An arginine near the N terminus of the target, an SCP2 domain-containing protein from Mortierellaceae, meets the starting antibody Fv through both its backbone and its charged side chain.

Target sequence: MSNRPSAKAIAKLNASTLFPEIRKEITANPSLFAIHGFFIFNITKRGVPMTEWYLLFQGFDAPAVVSQKRPEIPKAKRDQDPIPVAILQIEDSDLLNFMSGGLTGARGIVSGKIKIAGAIELAEQLEQIFKKAKGPEKTLAYLEHKRGKSERARARL

Starting design: VH: QVQLVQSGAEVKKPGSSVKVSCKASGYIFFIYSISWVRQAPGQGLEYLGYIYIVFGTTNYNDKFKGRVTITADKSTSTAYMELSSLRSEDTAVYYCARADYGSDSDGFDVWGQGTMVTVSS VL: DVVMTQSPLSLPVTLGQPASISCRSSQSFDEDYPGDPFYWFQQRPGQSPRRLIYKISNRDSGVPDRFSGSGSGTDFTLKISRVEAEDVGVYYCMQDLQFPPTFGQGTKLEIK

Predicted structure:
Amino acid sequence: MSNRPSAKAIAKLNASTLFPEIRKEITANPSLFAIHGFFIFNITKRGVPMTEWYLLFQGFDAPAVVSQKRPEIPKAKRDQDPIPVAILQIEDSDLLNFMSGGLTGARGIVSGKIKIAGAIELAEQLEQIFKKAKGPEKTLAYLEHKRGKSERARARL
Amino acid sequence: QVQLVQSGAEVKKPGSSVKVSCKASGYIFFIYSISWVRQAPGQGLEYLGYIYIVFGTTNYNDKFKGRVTITADKSTSTAYMELSSLRSEDTAVYYCARADYGSDSDGFDVWGQGTMVTVSS
Amino acid sequence: DVVMTQSPLSLPVTLGQPASISCRSSQSFDEDYPGDPFYWFQQRPGQSPRRLIYKISNRDSGVPDRFSGSGSGTDFTLKISRVEAEDVGVYYCMQDLQFPPTFGQGTKLEIK
């Protein structure tokens, strides 16, 4: 890995705001996110790796994990398939458009804004689940709320 | 059980090349990186480079740039390190190690057994 | 390249006594770098390196609690509270803050 980004640089990423909000949504809707899969979001800025976010879904067997710390990957039992894994690499700025619905997964892959490896069908499944949960609409509302707070704070100065 | 098993010892002449293999088992190979480190007899550890398996991204220590090539084969869960234009000072034990390609700094947790490469005229 | 300087390079210790190994980095690991990419490795005679400590102070699985890591900025320490015969070997610090990762020179721990 090249030079590591600072904690301040990581804290400014859209990913650092968006993934904690996604964690809240998943925790609030366990039946909607009752899939089996391990997702790795490799976040870049100007082509430089900044951080990774891990999403681990184990159906109803265990609570979902959303973390910057790599979780223990479940071992496949003898009579079960290994947990499917998908890795996405995306620029932090494109992540915002992706989560708010401005950039679809398919368009991101064709345009090269999203690199994907592993179980692509799993990533498509997660995207559809996110849409079903009104994730893009909630992301836009969240971002608009934060903009309004910032503007009101500046106006009082 | 997470394990890295390397190919056997090699004796090479100066100017030739060597390719060392590192076969991974017990974990999901392509979501990690593999790093290569060497140790000359009686000396310390020296880093050569890595490959991030999933995207094939490599980075090489400038000391070895132009002579080292690191590759991986996802279908066999095997990483390779090739060192060309061998010199006597390249005589060393070569190790592969599993590394993390993320911000958590939880890498170099598993090492291969080492491969002795002897370069002699 | 970041230079890692270990002290001492040779460490004879009586069984049951404490041991301390210092490592100084030419580049600061300030609190603004998440993950704290600083490691300690043990290499027993004739063996591969083994990770002991990652993230400055996190003990690896199976590492006895007599090993502890600490430090910040440029100064780091590995401590062994009570040295045992199996602790004989060479200890290396390593940074992965700036590419390439670099190792200290090694500290050879021996029993008196």

That residue is Arg4, held by the VL loops, while VH covers a sheet bearing Ile40, Val85 and Ile87 and reaches Arg70 in a loop. Binder residues are marked VH or VL and numbered sequentially along each chain; unmarked residues are the target's. All structures are computed, and every binding outcome is a prediction drawn from them, not a measurement.

## Variant 1

Following mutation to valine in place of VH Ile28 and phenylalanine in place of VH Val54, the complex is predicted to be less stable. The valine trades Ile73 for Val85, and the phenylalanine reaches beyond Ile87 to Ile116 and Ala117. Losses elsewhere, including the backbone hydrogen bond between VL Leu97 and Arg4, may outweigh this added contact.

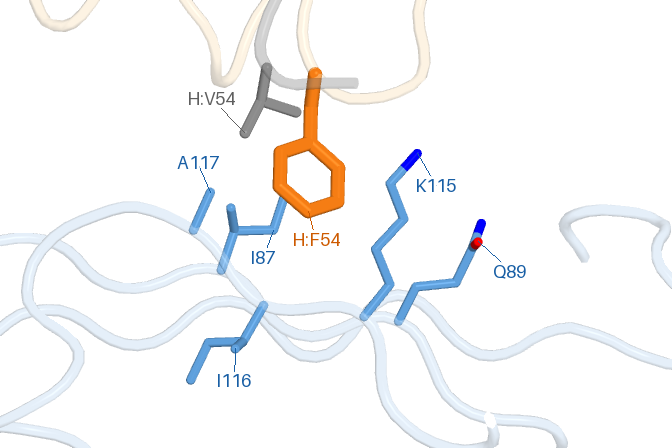
Phenylalanine (orange) in place of VH Val54 (gray), with target Ile87, Ile116 and Ala117 in blue. Only one of the repeated predictions is pictured each time, with dashes for its possible hydrogen bonds; only those that persist from model to model count as bonds in the text.

## Variant 2

According to the structural model, asparagine in place of VH Phe30 with glycine in place of VL Gln98 greatly decreases binding. The original ring lies against Val85, Ile87 and Gly118, and the glutamine against Asn3. The variant cannot be placed reliably, so lost hydrophobic cover is only a plausible cause.

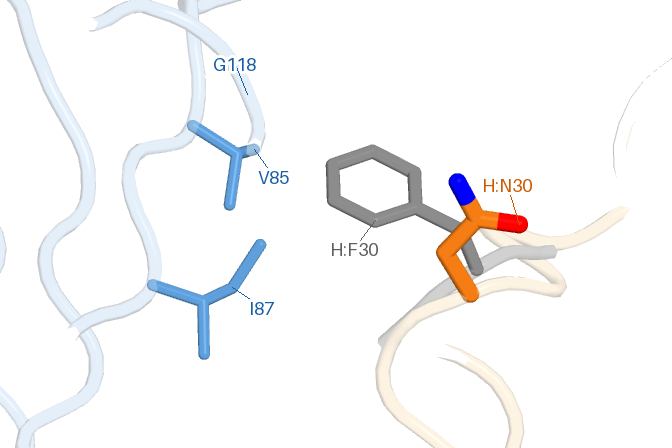
Asparagine in place of VH Phe30, with target Val85, Ile87 and Gly118.

## Variant 3

If leucine is put in place of VH Ile31 and alanine in place of VL Pro37, the Fv is expected to bind far worse. The isoleucine rests on Ile40, its backbone bonding to Arg70, and the proline leans on Arg4. Their shapes may matter, but no dependable structure emerges to show how.

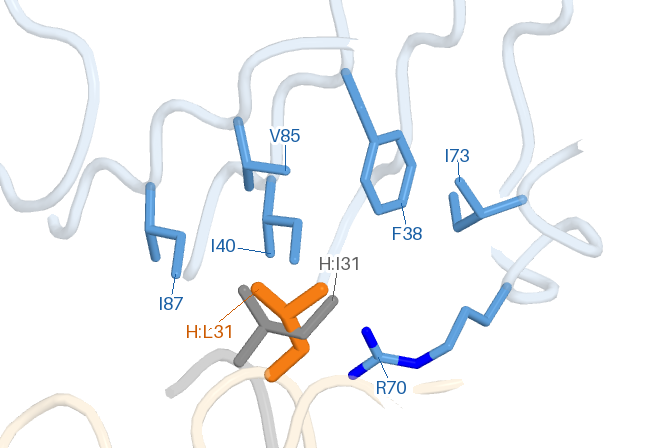
Leucine in place of VH Ile31, with target Phe38, Ile40 and Arg70.

## Variant 4

Histidine in place of VL Tyr33 with lysine in place of VL Gln98 is predicted to be favorable for binding. The tyrosine sits against Pro5 and Ser6, whereas histidine only grazes Arg4, Ser6 and Ala7; lysine keeps the Asn3 contact. These contacts do not explain the gain. Both mutations carry forward.

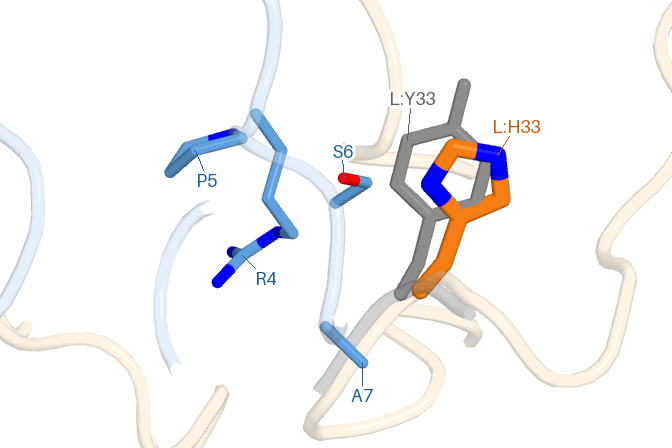
Histidine in place of VL Tyr33, with target Arg4, Pro5, Ser6 and Ala7.

## Variant 5

With arginine in place of VH Ile31 and glutamine in place of VL Pro37, the modelled complex is much less stable than the best design so far. The isoleucine nestles among Phe38, Ile40 and Arg70, surroundings that probably disfavor a positive charge. The proline against Arg4 also goes, and no reliable structure separates the effects.

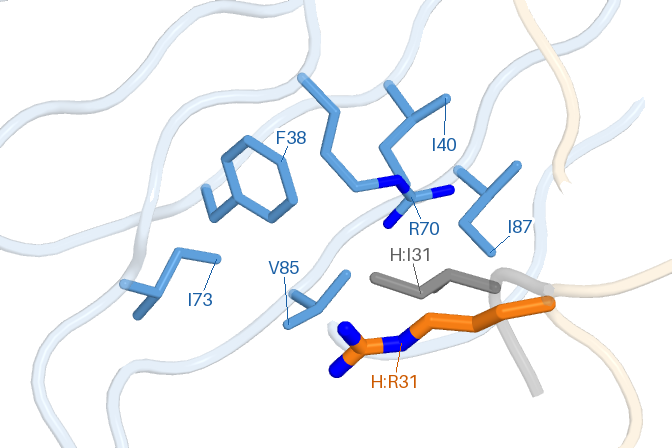
Arginine in place of VH Ile31, with target Phe38, Ile40 and Arg70.

## Variant 6

The model indicates that isoleucine in place of VH Val54 with threonine in place of VH Gly102 sharply decreases binding. The valine touches Ile87, and the glycine skims Arg4 and Glu52. Crowding by either branched replacement is possible, though the variant's placement is too uncertain to tell.

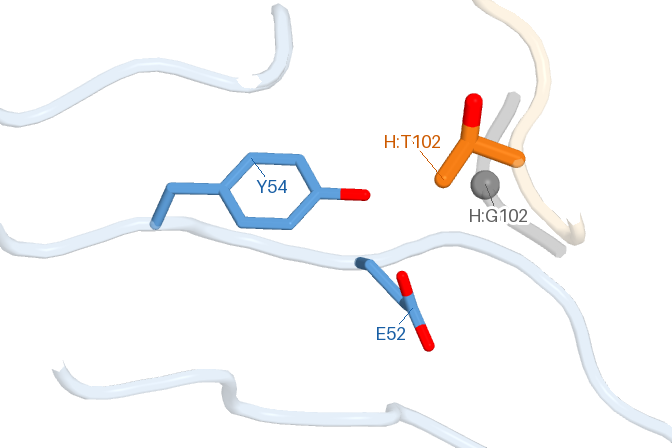
Threonine in place of VH Gly102, with target Glu52 and Tyr54.

## Variant 7

If histidine stands in place of VH Asp100 and aspartate in place of VL Phe99, the Fv is predicted to bind better. Histidine exchanges a salt bridge to Arg70 for a hydrogen bond and close contact, and probably relieves repulsion from Glu52. Where phenylalanine hardly reaches Ser2 and Asn3, the new aspartate lies against Met1 and Ser2 and hydrogen-bonds to the Met1 backbone, while its own backbone bonds to Asn3. Either mutation could be responsible, and both are kept.

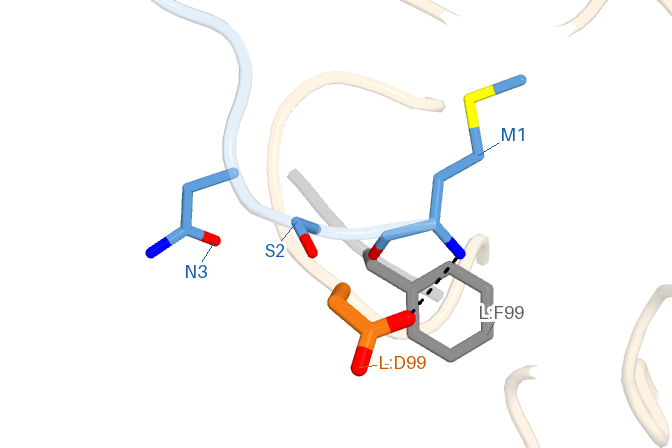
Aspartate in place of VL Phe99, with target Met1, Ser2 and Asn3.

## Variant 8

Following mutation to glutamate in place of VH Tyr101 and leucine in place of VL His33, the computed complex is far less stable. The tyrosine covers Asn42 and Pro49 and hydrogen-bonds to Gln89; glutamate merely brushes Met1 and the like-charged Glu52. Leucine loses the histidine's hold on Ser6 and the Arg4 backbone. Both losses likely contribute.

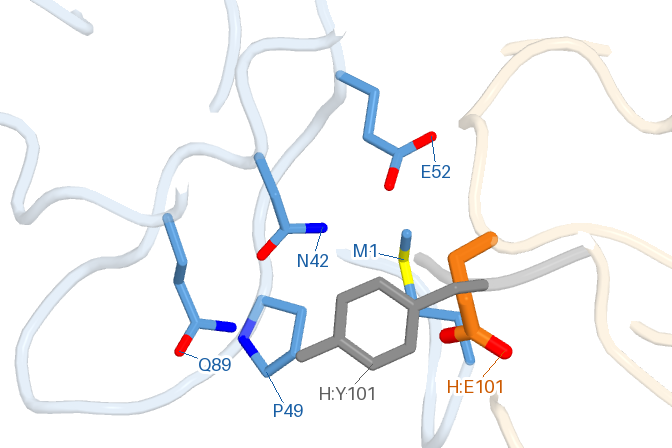
Glutamate in place of VH Tyr101, with target Asn42, Pro49, Glu52 and Gln89.

## Variant 9

According to the model, glutamine in place of VH Tyr52 with arginine in place of VH Asp104 strongly decreases binding. Glutamine gives up the tyrosine's hydrogen bond and snug fit with Asn42. The aspartate's backbone bond to Arg4 disappears too, and arginine brings a probably repulsive charge beside that residue.

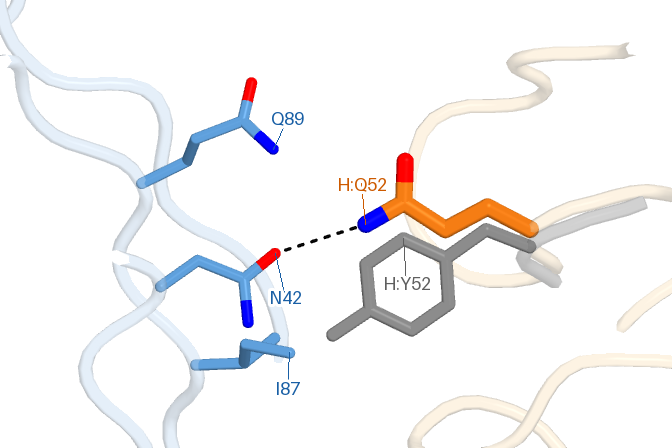
Glutamine in place of VH Tyr52, with target Asn42, Ile87 and Gln89.

## Variant 10

Asparagine in place of VL Asp32 with leucine in place of VL Lys98 is computed to be unfavorable for binding. Asparagine loses the aspartate's salt bridge to Lys8 and backbone hydrogen bond with Ala7. Leucine still meets Asn3, making the asparagine the likelier cause.

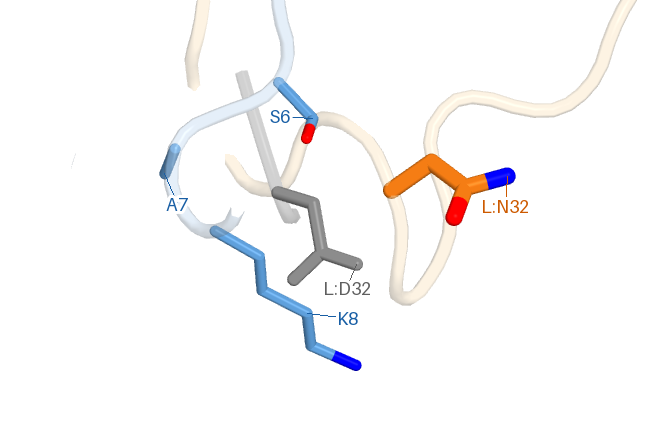
Asparagine in place of VL Asp32, with target Ser6, Ala7 and Lys8.

## Variant 11

If lysine goes in place of VL Asp32 and tryptophan in place of VL Leu97, the Fv is expected to bind worse. Their respective backbone bonds with Ala7 and Arg4 survive, but the Lys8 salt bridge does not. VH Tyr52 also shifts from Asn42 to Glu52, so charge reversal may be only part of the explanation.

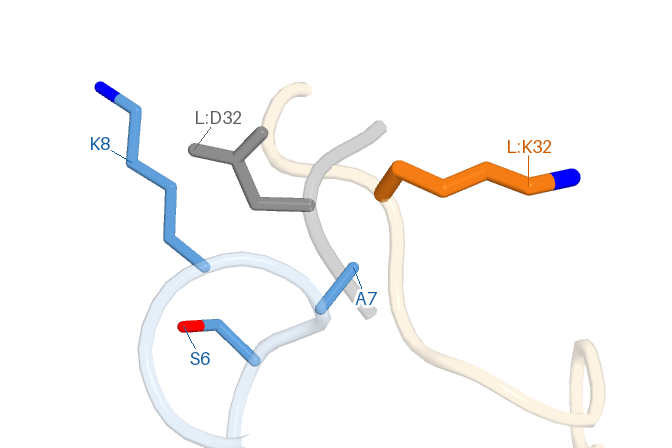
Lysine in place of VL Asp32, with target Ser6, Ala7 and Lys8.

## Variant 12

With isoleucine in place of VH Ser103 and glutamate in place of VL Pro37, the complex is predicted to be much less stable. Isoleucine keeps the backbone bond to Arg4 and meets Thr51, but loses the serine's Pro5 contact and hydrogen bond to the Met50 backbone. Glutamate gains a salt bridge with Arg4, apparently too little compensation; the proline may also help shape its loop.

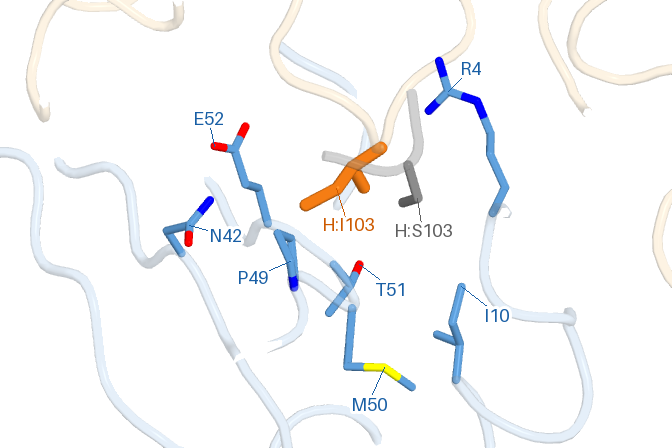
Isoleucine in place of VH Ser103, with target Arg4, Met50 and Thr51.

## Variant 13

In the structural model, alanine in place of VH Val54 with tyrosine in place of VH His100 increases binding. Tyrosine stays against Arg70 and extends to Tyr54, touching it and forming a hydrogen bond. Alanine largely withdraws from Ile87, perhaps making room for VH Phe30 and VH Phe55, which now reach Ala117. VL Asp32 loses its Lys8 salt bridge. Both mutations join the best design so far.

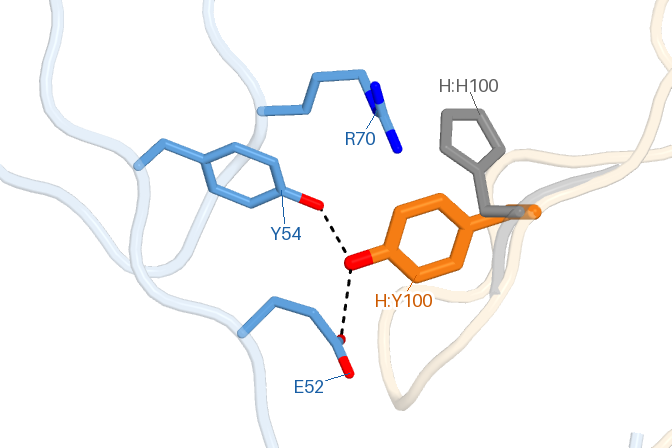
Tyrosine in place of VH His100, with target Glu52, Tyr54 and Arg70.

## Variant 14

Arginine in place of VH Gly102 with phenylalanine in place of VL Asp32 is predicted to be roughly neutral for binding. Arginine bonds to the backbones of Ser2, Pro49 and Glu52, but replaces the glycine's bond to Arg4 with a nearby like charge. Phenylalanine exchanges the Ala7 backbone bond for contact with Pro5 and Ser6. Gains and losses seem to cancel, and neither mutation is kept.

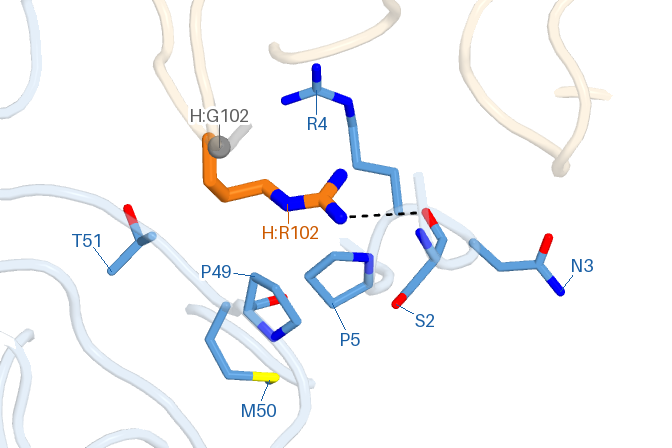
Arginine in place of VH Gly102, with target Ser2, Arg4, Pro49 and Met50.

## What the predictions favor

The best design overall is variant 13, predicted to bind far better than the start, with a confidently modelled interface. It carries VH Ala54, VH Tyr100, VL His33, VL Lys98 and VL Asp99.

Final design: VH: QVQLVQSGAEVKKPGSSVKVSCKASGYIFFIYSISWVRQAPGQGLEYLGYIYIAFGTTNYNDKFKGRVTITADKSTSTAYMELSSLRSEDTAVYYCARAYYGSDSDGFDVWGQGTMVTVSS VL: DVVMTQSPLSLPVTLGQPASISCRSSQSFDEDHPGDPFYWFQQRPGQSPRRLIYKISNRDSGVPDRFSGSGSGTDFTLKISRVEAEDVGVYYCMQDLKDPPTFGQGTKLEIK

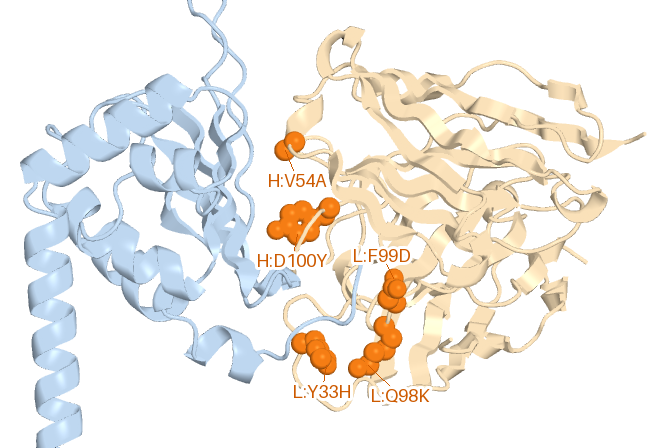
The final complex, with the target pale blue, the binder pale orange and side chains that differ from the start as orange spheres.

Because the mutations come in pairs, preferences at single positions are inferences. Over the sheet around Ile87, the predictions favor hydrophobic VH Phe30, VH Ile31 and VH Phe55, with a small residue at VH 54. Tyrosines suit the more polar surroundings: VH Tyr52 and VH Tyr101 at Asn42, and VH Tyr100 at Tyr54 and Arg70.

Along the target's N terminus, they favor hydrogen bonding. Arg4 takes a salt bridge from VL Asp96 and bonds from VL His33 and the backbones of VL Leu97, VH Gly102 and VH Ser103, while VL Asp99 and VL Asp32 hold the chain on either side.

The predictions argue against polar or charged replacements at VH 30 and VH 31, extra bulk at VH 54, removing the tyrosines at Asn42, and a positive charge at VH 104. They also favor keeping VH Ser103 small and polar and retaining VL Pro37, since every variant that replaces this proline is predicted to bind far worse.